# A nanobody against a helical face of a DNA-binding protein

A helical surface crowded with charges is an awkward place to bind. Its acidic and basic side chains are comfortable in water, so a binder that covers them has to offer replacement partners while also fitting the nonpolar groups between them. The site on this DNA-binding protein poses that problem to a nanobody. Every structure and binding effect described here comes from computation, not experiment.

Target sequence: MPANSGTGPVCFDWDEYERWMRQATDTLESAKVDADHAFFNWACFKAQQAGEYAIKAILHGLGYPAIGHSIVVLADRLKGLDVEIGDSLMADARLLDRHYIPPRYPNSYPSGSPLDYYDDPTSQQAIEASRRVLRFVENLANEAMEA

Starting nanobody: EVQLVESGGGLVQAGDSLRLSCTASGRTSRLATSAWFRQAPGKEREFVSVINPVFRETDYADSVRGRFSISADSAKNTVYLQMNSLKPEDTAVYYCAVERYVNDELSYEPEDFKHWGQGTQVTVSS

Predicted starting complex, target first:
């Protein structure tokens, strides 16, 4: 039983889930807008952020703390709760986490701006990975409703 | 089980507006991809509009594009269809339909949806 230490009924916290999931969906839309305007590094960063917010949404819904910025680490917490996390989702988490720092800071690169190192295909790959994470989370929440 | 209840239909004049609502009730449920279909007498059920609220993707049949708007309130498990500039050709029973789970692409065919409402009548007089 998620969030239950053995002392009572566990209810999924839909209010917290919706709060964080709304942030995830807003952020993914913002990533698409950035990519449409050729801000590919920012699109990648926002794609990571959307995935992070989505995993936090399900953890908060289940009543667990959701600390940190790594989707990999947060998803591993779900595995610890007996949620099945496949290899492809973990690959998406790793892909997204690579975009947490480098798109924002020039010293991640030997010269120039982070934008010089990002392009549209890279941003679309990150956006698609983020979509898969959001889809996974929403479908997991729907399964919680069935229980 | 998911149960869907449509409301907001009625008799209106050409040019009027109506807003249809579709709310999931019964067991606790969360709507994913949701759509409106309509069926006029003697015709097959036809697609009107669809929304995926997770990806913020919508689409419309050509006959209603620009006049109808679909939206969702996930906190209320409710999907809306705002119908503006109604025409007599819009007269039909309107059905709400949902997929239980989010898919990557939007769904357009009645066979793609597992849960259906009972329908609400919209009648547009000249």
């Amino acid at each position: 039983m998620p969030a239950n230490s053995g002392t009572g009924p566990v209810c999924f916290d839909w209010d917290e889930y919706e709060r964080w999931m709304r942030q995830a969906t807003d952020t993914l839309e913002s990533a698409k807008v950035d990519a449409d305007h050729a801000f590919f590094n920012w699109a990648c960063f926002k794609a990571q952020q959307a995935g992070e917010y989505a995993i936090k949404a399900i953890l908060h819904g289940l009543g667990y703390p959701a600390i940190g910025h790594s989707i990999v680490v947060l998803a591993d917490r779900l595995k610890g709760l007996d949620v099945e996390i496949g290899d492809s989702l973990m690959a998406d988490a790793r892909l997204l986490d690579r975009h947490y720092i480098p798109p924002r800071y020039p010293n991640s690169y030997p010269s120039g701006s982070p934008l010089d190192y990002y392009d549209d295909p890279t941003s679309q790959q990150a956006i698609e990975a983020s979509r898969r994470v959001l889809r996974f989370v929403e479908n997991l929440a729907n399964e919680a409703m069935e229980a | 089980e998911v149960q869907l209840v449509e409301s907001g239909g009625g008799l209106v004049q050409a040019g009027d507006s109506l807003r249809l609502s579709c709310t999931a009730s019964g067991r606790t449920s969360r709507l994913a991809t949701s759509a409106w279909f309509r069926q006029a007498p003697g015709k097959e059920r036809e697609f009107v509009s669809v929304i995926n609220p997770v990806f913020r993707e919508t689409d419309y049949a050509d006959s209603v594009r620009g006049r109808f708007s679909i939206s969702a309130d996930s906190a209320k498990n409710t999907v809306y269809l705002q119908m503006n500039s109604l025409k007599p050709e819009d007269t039909a029973v309107y059905y709400c339909a949902v997929e239980r789970y989010v898919n990557d692409e939007l769904s357009y065919e009645p066979e793609d949806f597992k849960h259906w409402g009972q329908g609400t009548q919209v009648t547009v007089s000249s």

Numbering runs sequentially along each chain and follows no antibody scheme. Each step mutates the parent, the best nanobody so far, and is compared with it.

## CDR2 and its neighbouring loops

Step 1 makes E57→Y in CDR2 and Y101→S in CDR3, and predicted affinity falls sharply. In the parent, E57 forms a salt bridge with target R131, while Y101 lies against target N139, N142 and E143. Tyrosine lacks the charge for the first job and serine the reach for the second. The variant has no reliable modelled pose, and either loss could be responsible.

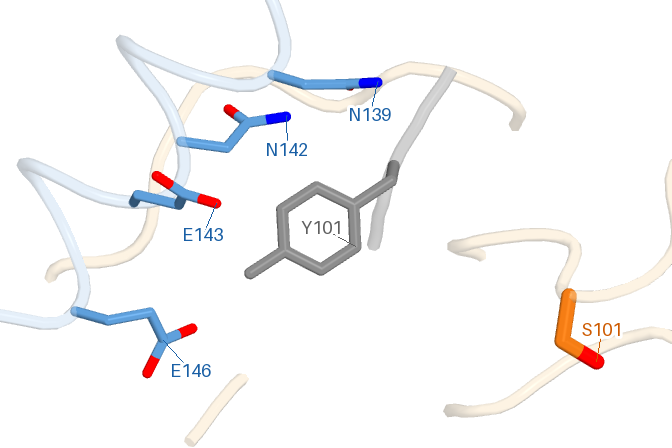
Y101→S overlaid on the parent's pose near target N139, N142, E143 and E146, with the old side chain gray, the new one orange and target residues blue. Each close-up shows one of several predicted models, with close polar atoms joined by dashes; the discussion ignores those that don't recur across predictions.

Step 2 pairs F55→D with R56→N in CDR2. Predicted binding is greatly reduced, and no convincing pose emerges. The parent's F55 rests against target L28, R131 and R135, and R56 makes a salt bridge with target D26. The mutations remove both a broad nonpolar surface and a complementary charge.

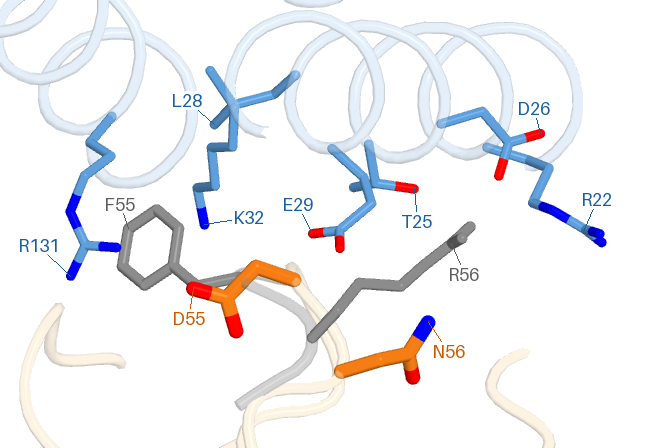
F55→D and R56→N overlaid on the parent's pose near target T25, D26, L28 and R131.

With S29→P in CDR1 and V54→L in CDR2, step 3 raises predicted affinity. Proline keeps serine's contact with target M145 and adds N142. Leucine retains target L134 and touches T25 in place of E138. A stiffer loop and a longer nonpolar side chain may both improve the fit, even though binder R100 loses a hydrogen bond to the backbone of target N142. This variant becomes the parent.

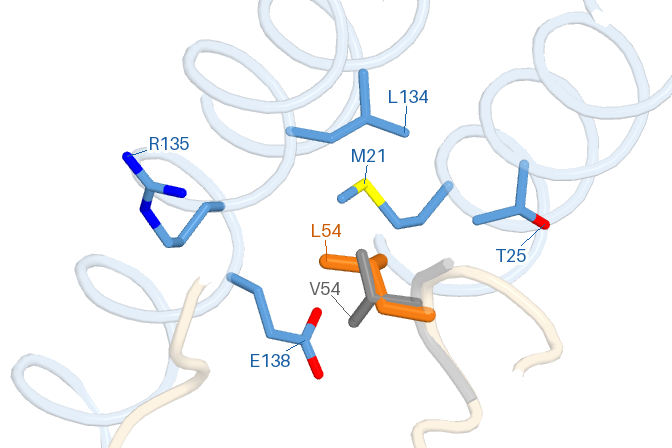
V54→L among target M21, T25, L134, R135 and E138.

## CDR1 and the surface around target E138

Step 4 combines L31→E in CDR1 with R100→K and D104→N in CDR3; predicted affinity is lower. L31 only grazes target E138, whereas glutamate presses a like charge against it. Lysine fails to keep R100's salt bridge with target E146, and asparagine replaces D104's salt bridge to target R135 with a hydrogen bond. Each plausibly worsens the electrostatic match, and the parent stays.

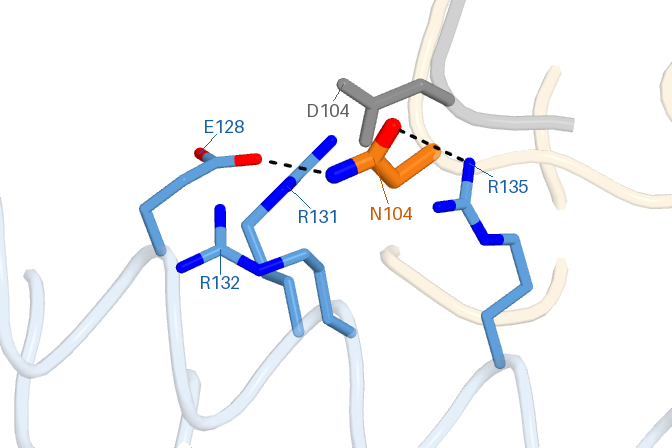
D104→N beside target E128, R131, R132 and R135.

Step 5, L31→T with N103→S in CDR3, is also expected to reduce affinity. Threonine gains a hydrogen bond to target E138, and position 103 skims target R135 both before and after. The contacts do not explain the decline.

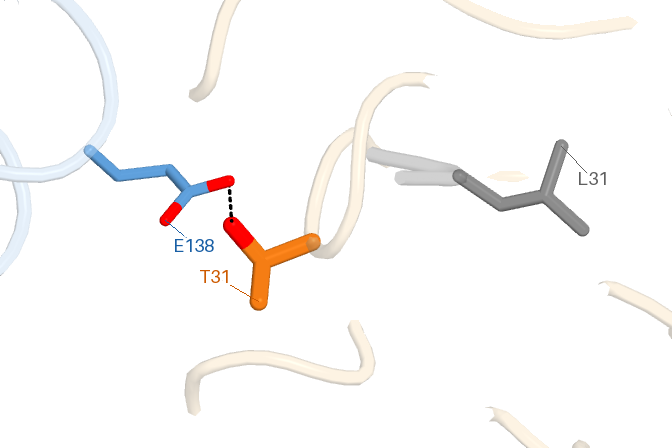
L31→T beside target E138, with the parent overlaid on the new pose.

In step 6, P29→H, R30→K and N103→E send predicted affinity far down, leaving the pose uncertain. The parent's P29 contacts target N142 and M145, and its R30, also in CDR1, forms salt bridges with target E18 and E138. Lysine keeps the charge but lacks arginine's flat, branched tip, which may matter for spanning these acids. The other mutations prevent a clean attribution.

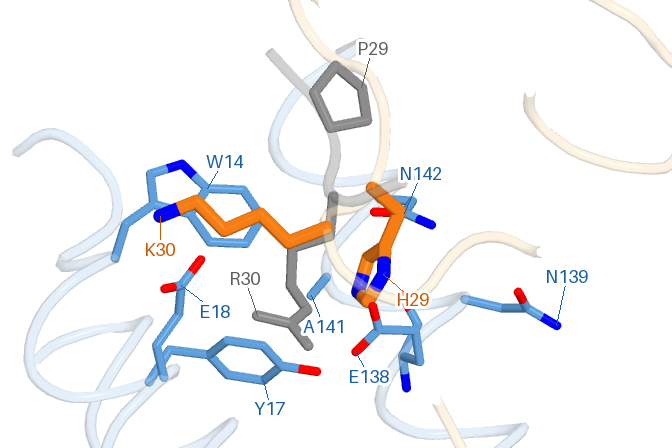
R30→K and P29→H overlaid on the parent's pose near target W14, E18, E138 and N142.

Step 7 introduces R27→I and R30→N in CDR1, plus R56→S. Predicted binding is heavily reduced, with no dependable pose. R27 lies against target W14 and M145 in the parent, while R30 and R56 pair with target acids. Removing these arginines together probably leaves the acidic part of the site poorly matched.

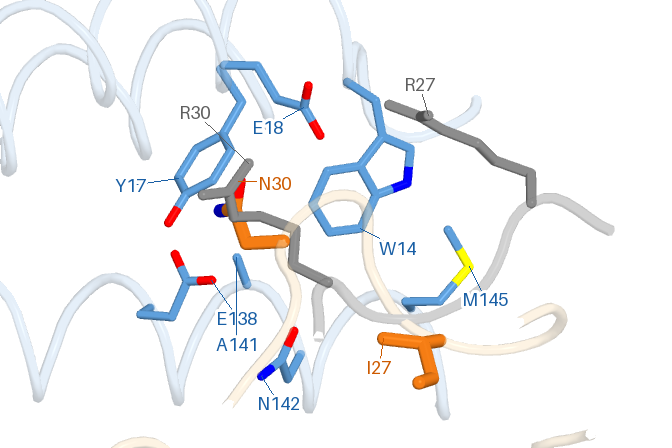
R30→N and R27→I overlaid on the parent's pose near target W14, E18, E138 and M145.

After R27→S and L54→N in step 8, predicted affinity is much lower and the placement is again unresolved. Serine is likely too short to cover target W14 and M145 as R27 does. Asparagine is close to leucine in size, but offers a polar amide where the parent meets target T25 and nonpolar L134.

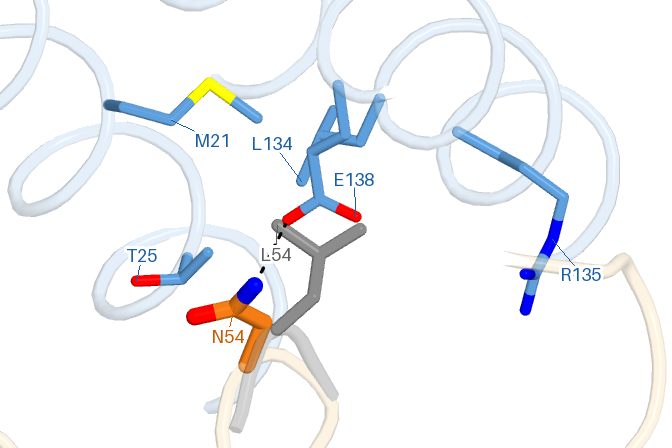
L54→N among target M21, T25, L134 and E138.

## Charged contacts and the loop positions beside them

Step 9 makes R56→E and Y101→N, and predicted affinity drops steeply. No pose can be trusted, but in the parent's arrangement glutamate would face target D26, turning a salt bridge into repulsion. Asparagine also offers less surface than tyrosine to target N139 and E143.

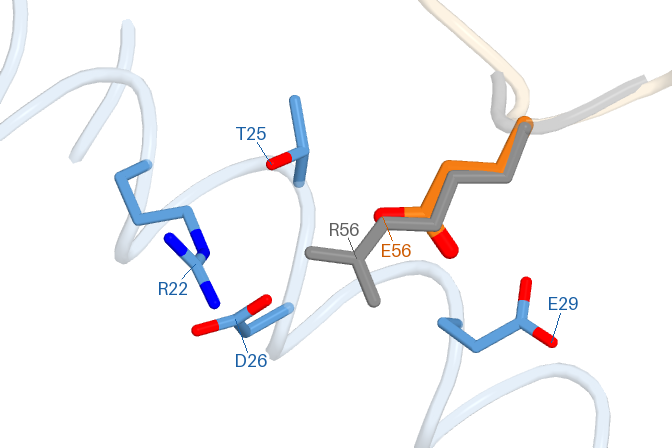
R56→E overlaid on the parent's pose near target R22, T25, D26 and E29.

Step 10 brings A32→G in CDR1 together with N103→S and leaves predicted binding essentially unchanged, so the parent is retained. Position 32 has no persistent target contact in either form, and position 103 still only brushes target R135. Because N103→S appears tolerated here, L31→T is the likelier cause of the decline in step 5.

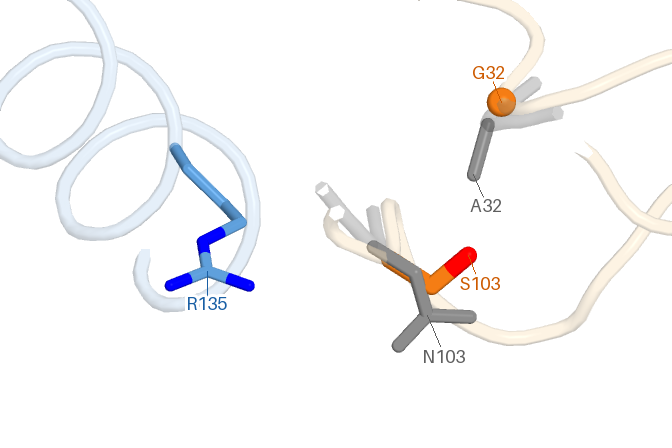
N103→S and A32→G, with target R135.

The CDR3 mutations R100→K, V102→P and D104→E make up step 11. Predicted binding is severely reduced, with no credible pose. In the parent, R100 and D104 pair with target E146 and R135, while V102 nestles against target R135 and E138 and hydrogen-bonds to N139 through its backbone. Proline has no backbone NH and restricts loop shape, making it a plausible but unproven culprit.

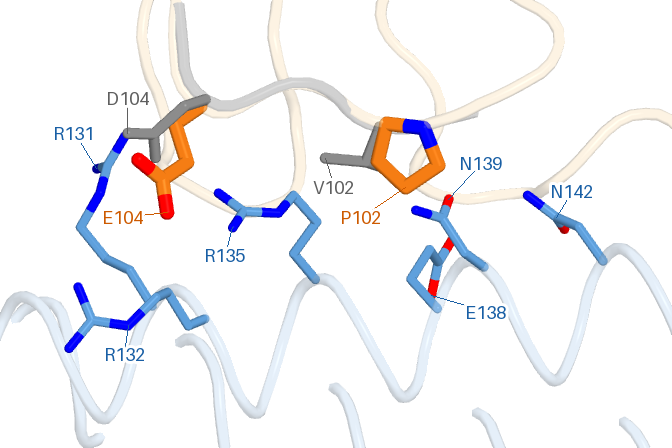
V102→P and D104→E overlaid on the parent's pose near target R131, R135, E138 and N139.

Step 12 applies T28→I and A32→G in CDR1 with N52→E in CDR2, and predicted affinity rises. T28 lightly touches target W14 and M145, but none of the new side chains holds a lasting target contact. Nearby, binder L54 trades packing against target T25 for a backbone hydrogen bond, and binder R56 settles against T25. Direct contacts do not explain the gain, which may reflect loop positioning. All three mutations carry forward.

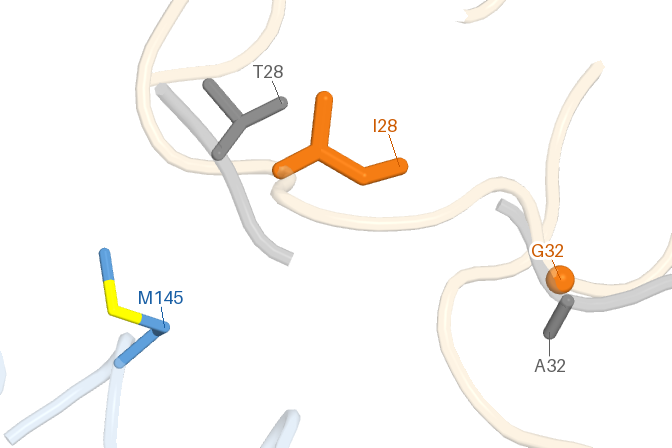
T28→I and A32→G, with target M145.

For step 13, R27→I, R30→V and D104→Y give a far lower predicted affinity and no well-defined pose. R27 now only grazes target M145, but R30 lies against target W14 and Y17 and pairs with E138. Valine can supply neither that reach nor that charge, and tyrosine gives up D104's salt bridge with target R135.

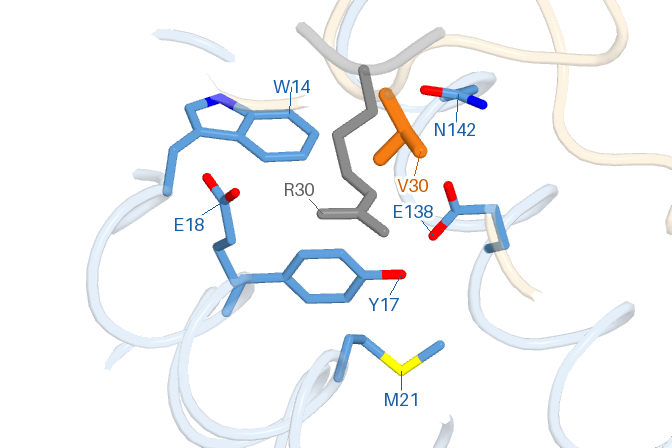
R30→V overlaid on the parent's pose near target W14, Y17, E18 and E138.

Step 14 combines P29→R with P53→K and L54→V in CDR2, which is expected to reduce affinity greatly. The pose is unresolved. In the parent, P29 contacts target W14 and M145, P53 skims T25, and L54 meets L134 and E138. Valine served at position 54 in the starting nanobody, so replacing the rigid prolines with long, charged residues may be the larger disturbance.

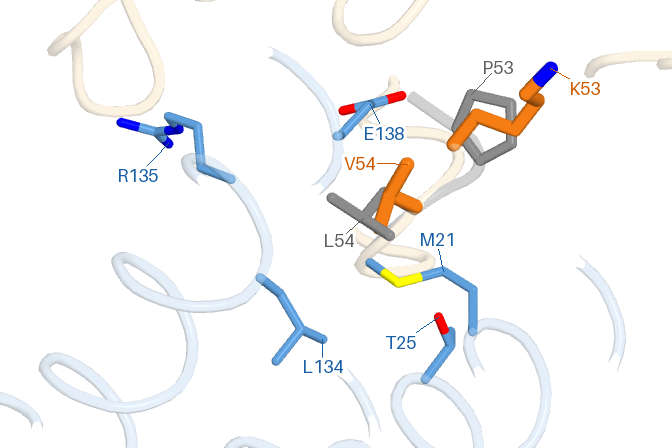
L54→V and P53→K near target M21, T25, L134 and E138.

## CDR3 along target R135 to E146

Step 15 makes Y101→R and D104→E, and predicted binding is improved. Y101 rests on target N139 and E143 and hydrogen-bonds to E146; arginine keeps the N139 contact and forms a salt bridge with E143. E104 packs against target R135 without the salt bridge that aspartate made. The new charge pair at 101 is the likelier source of the gain, although it is not isolated. Both mutations enter the parent.

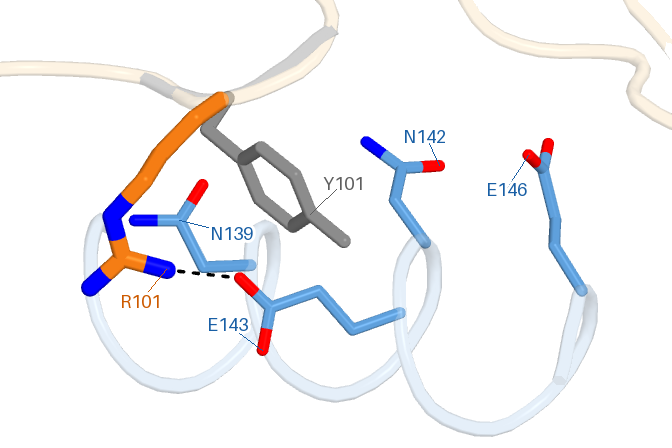
Y101→R beside target N139, N142, E143 and E146.

With R100→N and N103→D in step 16, predicted affinity falls. Asparagine still hydrogen-bonds to target N142, now through its backbone, but arginine's salt bridge with target E146 becomes a neutral hydrogen bond. D103, like N103, scarcely reaches target R135. The lost charge pair is a reasonable explanation, though binder L54 and R56 also lose contacts with target T25.

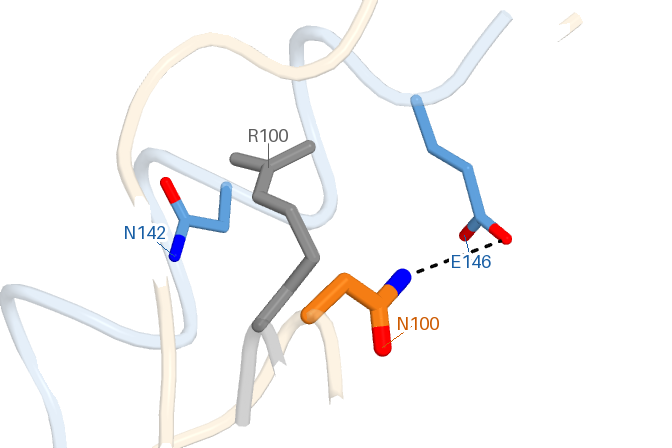
R100→N beside target N142 and E146.

## The interface as a whole

The best design is the step 15 variant, carrying T28→I, S29→P, A32→G, N52→E, V54→L, Y101→R and D104→E. Its predicted affinity is much higher than the starting nanobody's, and its modelled interface is moderately confident.

Final nanobody: EVQLVESGGGLVQAGDSLRLSCTASGRIPRLGTSAWFRQAPGKEREFVSVIEPLFRETDYADSVRGRFSISADSAKNTVYLQMNSLKPEDTAVYYCAVERRVNEELSYEPEDFKHWGQGTQVTVSS

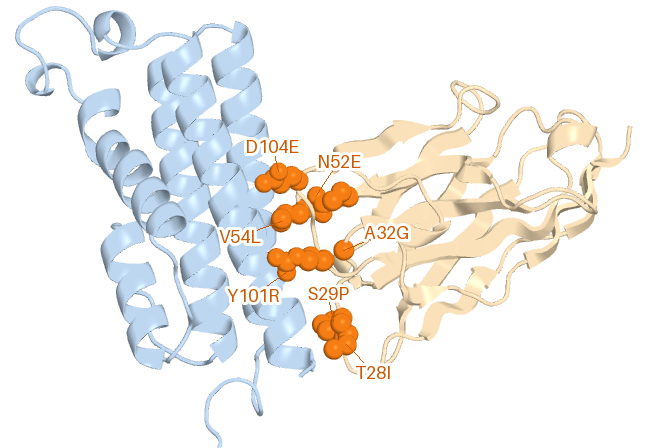
The final complex, with the target pale blue, the nanobody pale orange and side chains that differ from the start as orange spheres.

The predictions favor long, positively charged side chains facing the target's acids: binder R30 at E138, R56 at D26 and E29, R100 at E146, and R101 at E143. Facing the target's arginines, they favor acidic residues, with binder E57 pairing with R131 and E104 resting against R135.

Between these charges, the favored residues are nonpolar. Binder P29 sits on target W14, L54 on M21 and L134, and F55 on L28, R131 and L134. Binder V102 packs against target R135 and E138 while its backbone bonds to N139.

Because every step changes several residues, the warnings for individual positions are inferences. The predictions argue against shortening the interface arginines, even to lysine, placing acids opposite target D26 or E138, making positions 54 and 55 polar, putting a small residue at 101, or introducing proline at 102.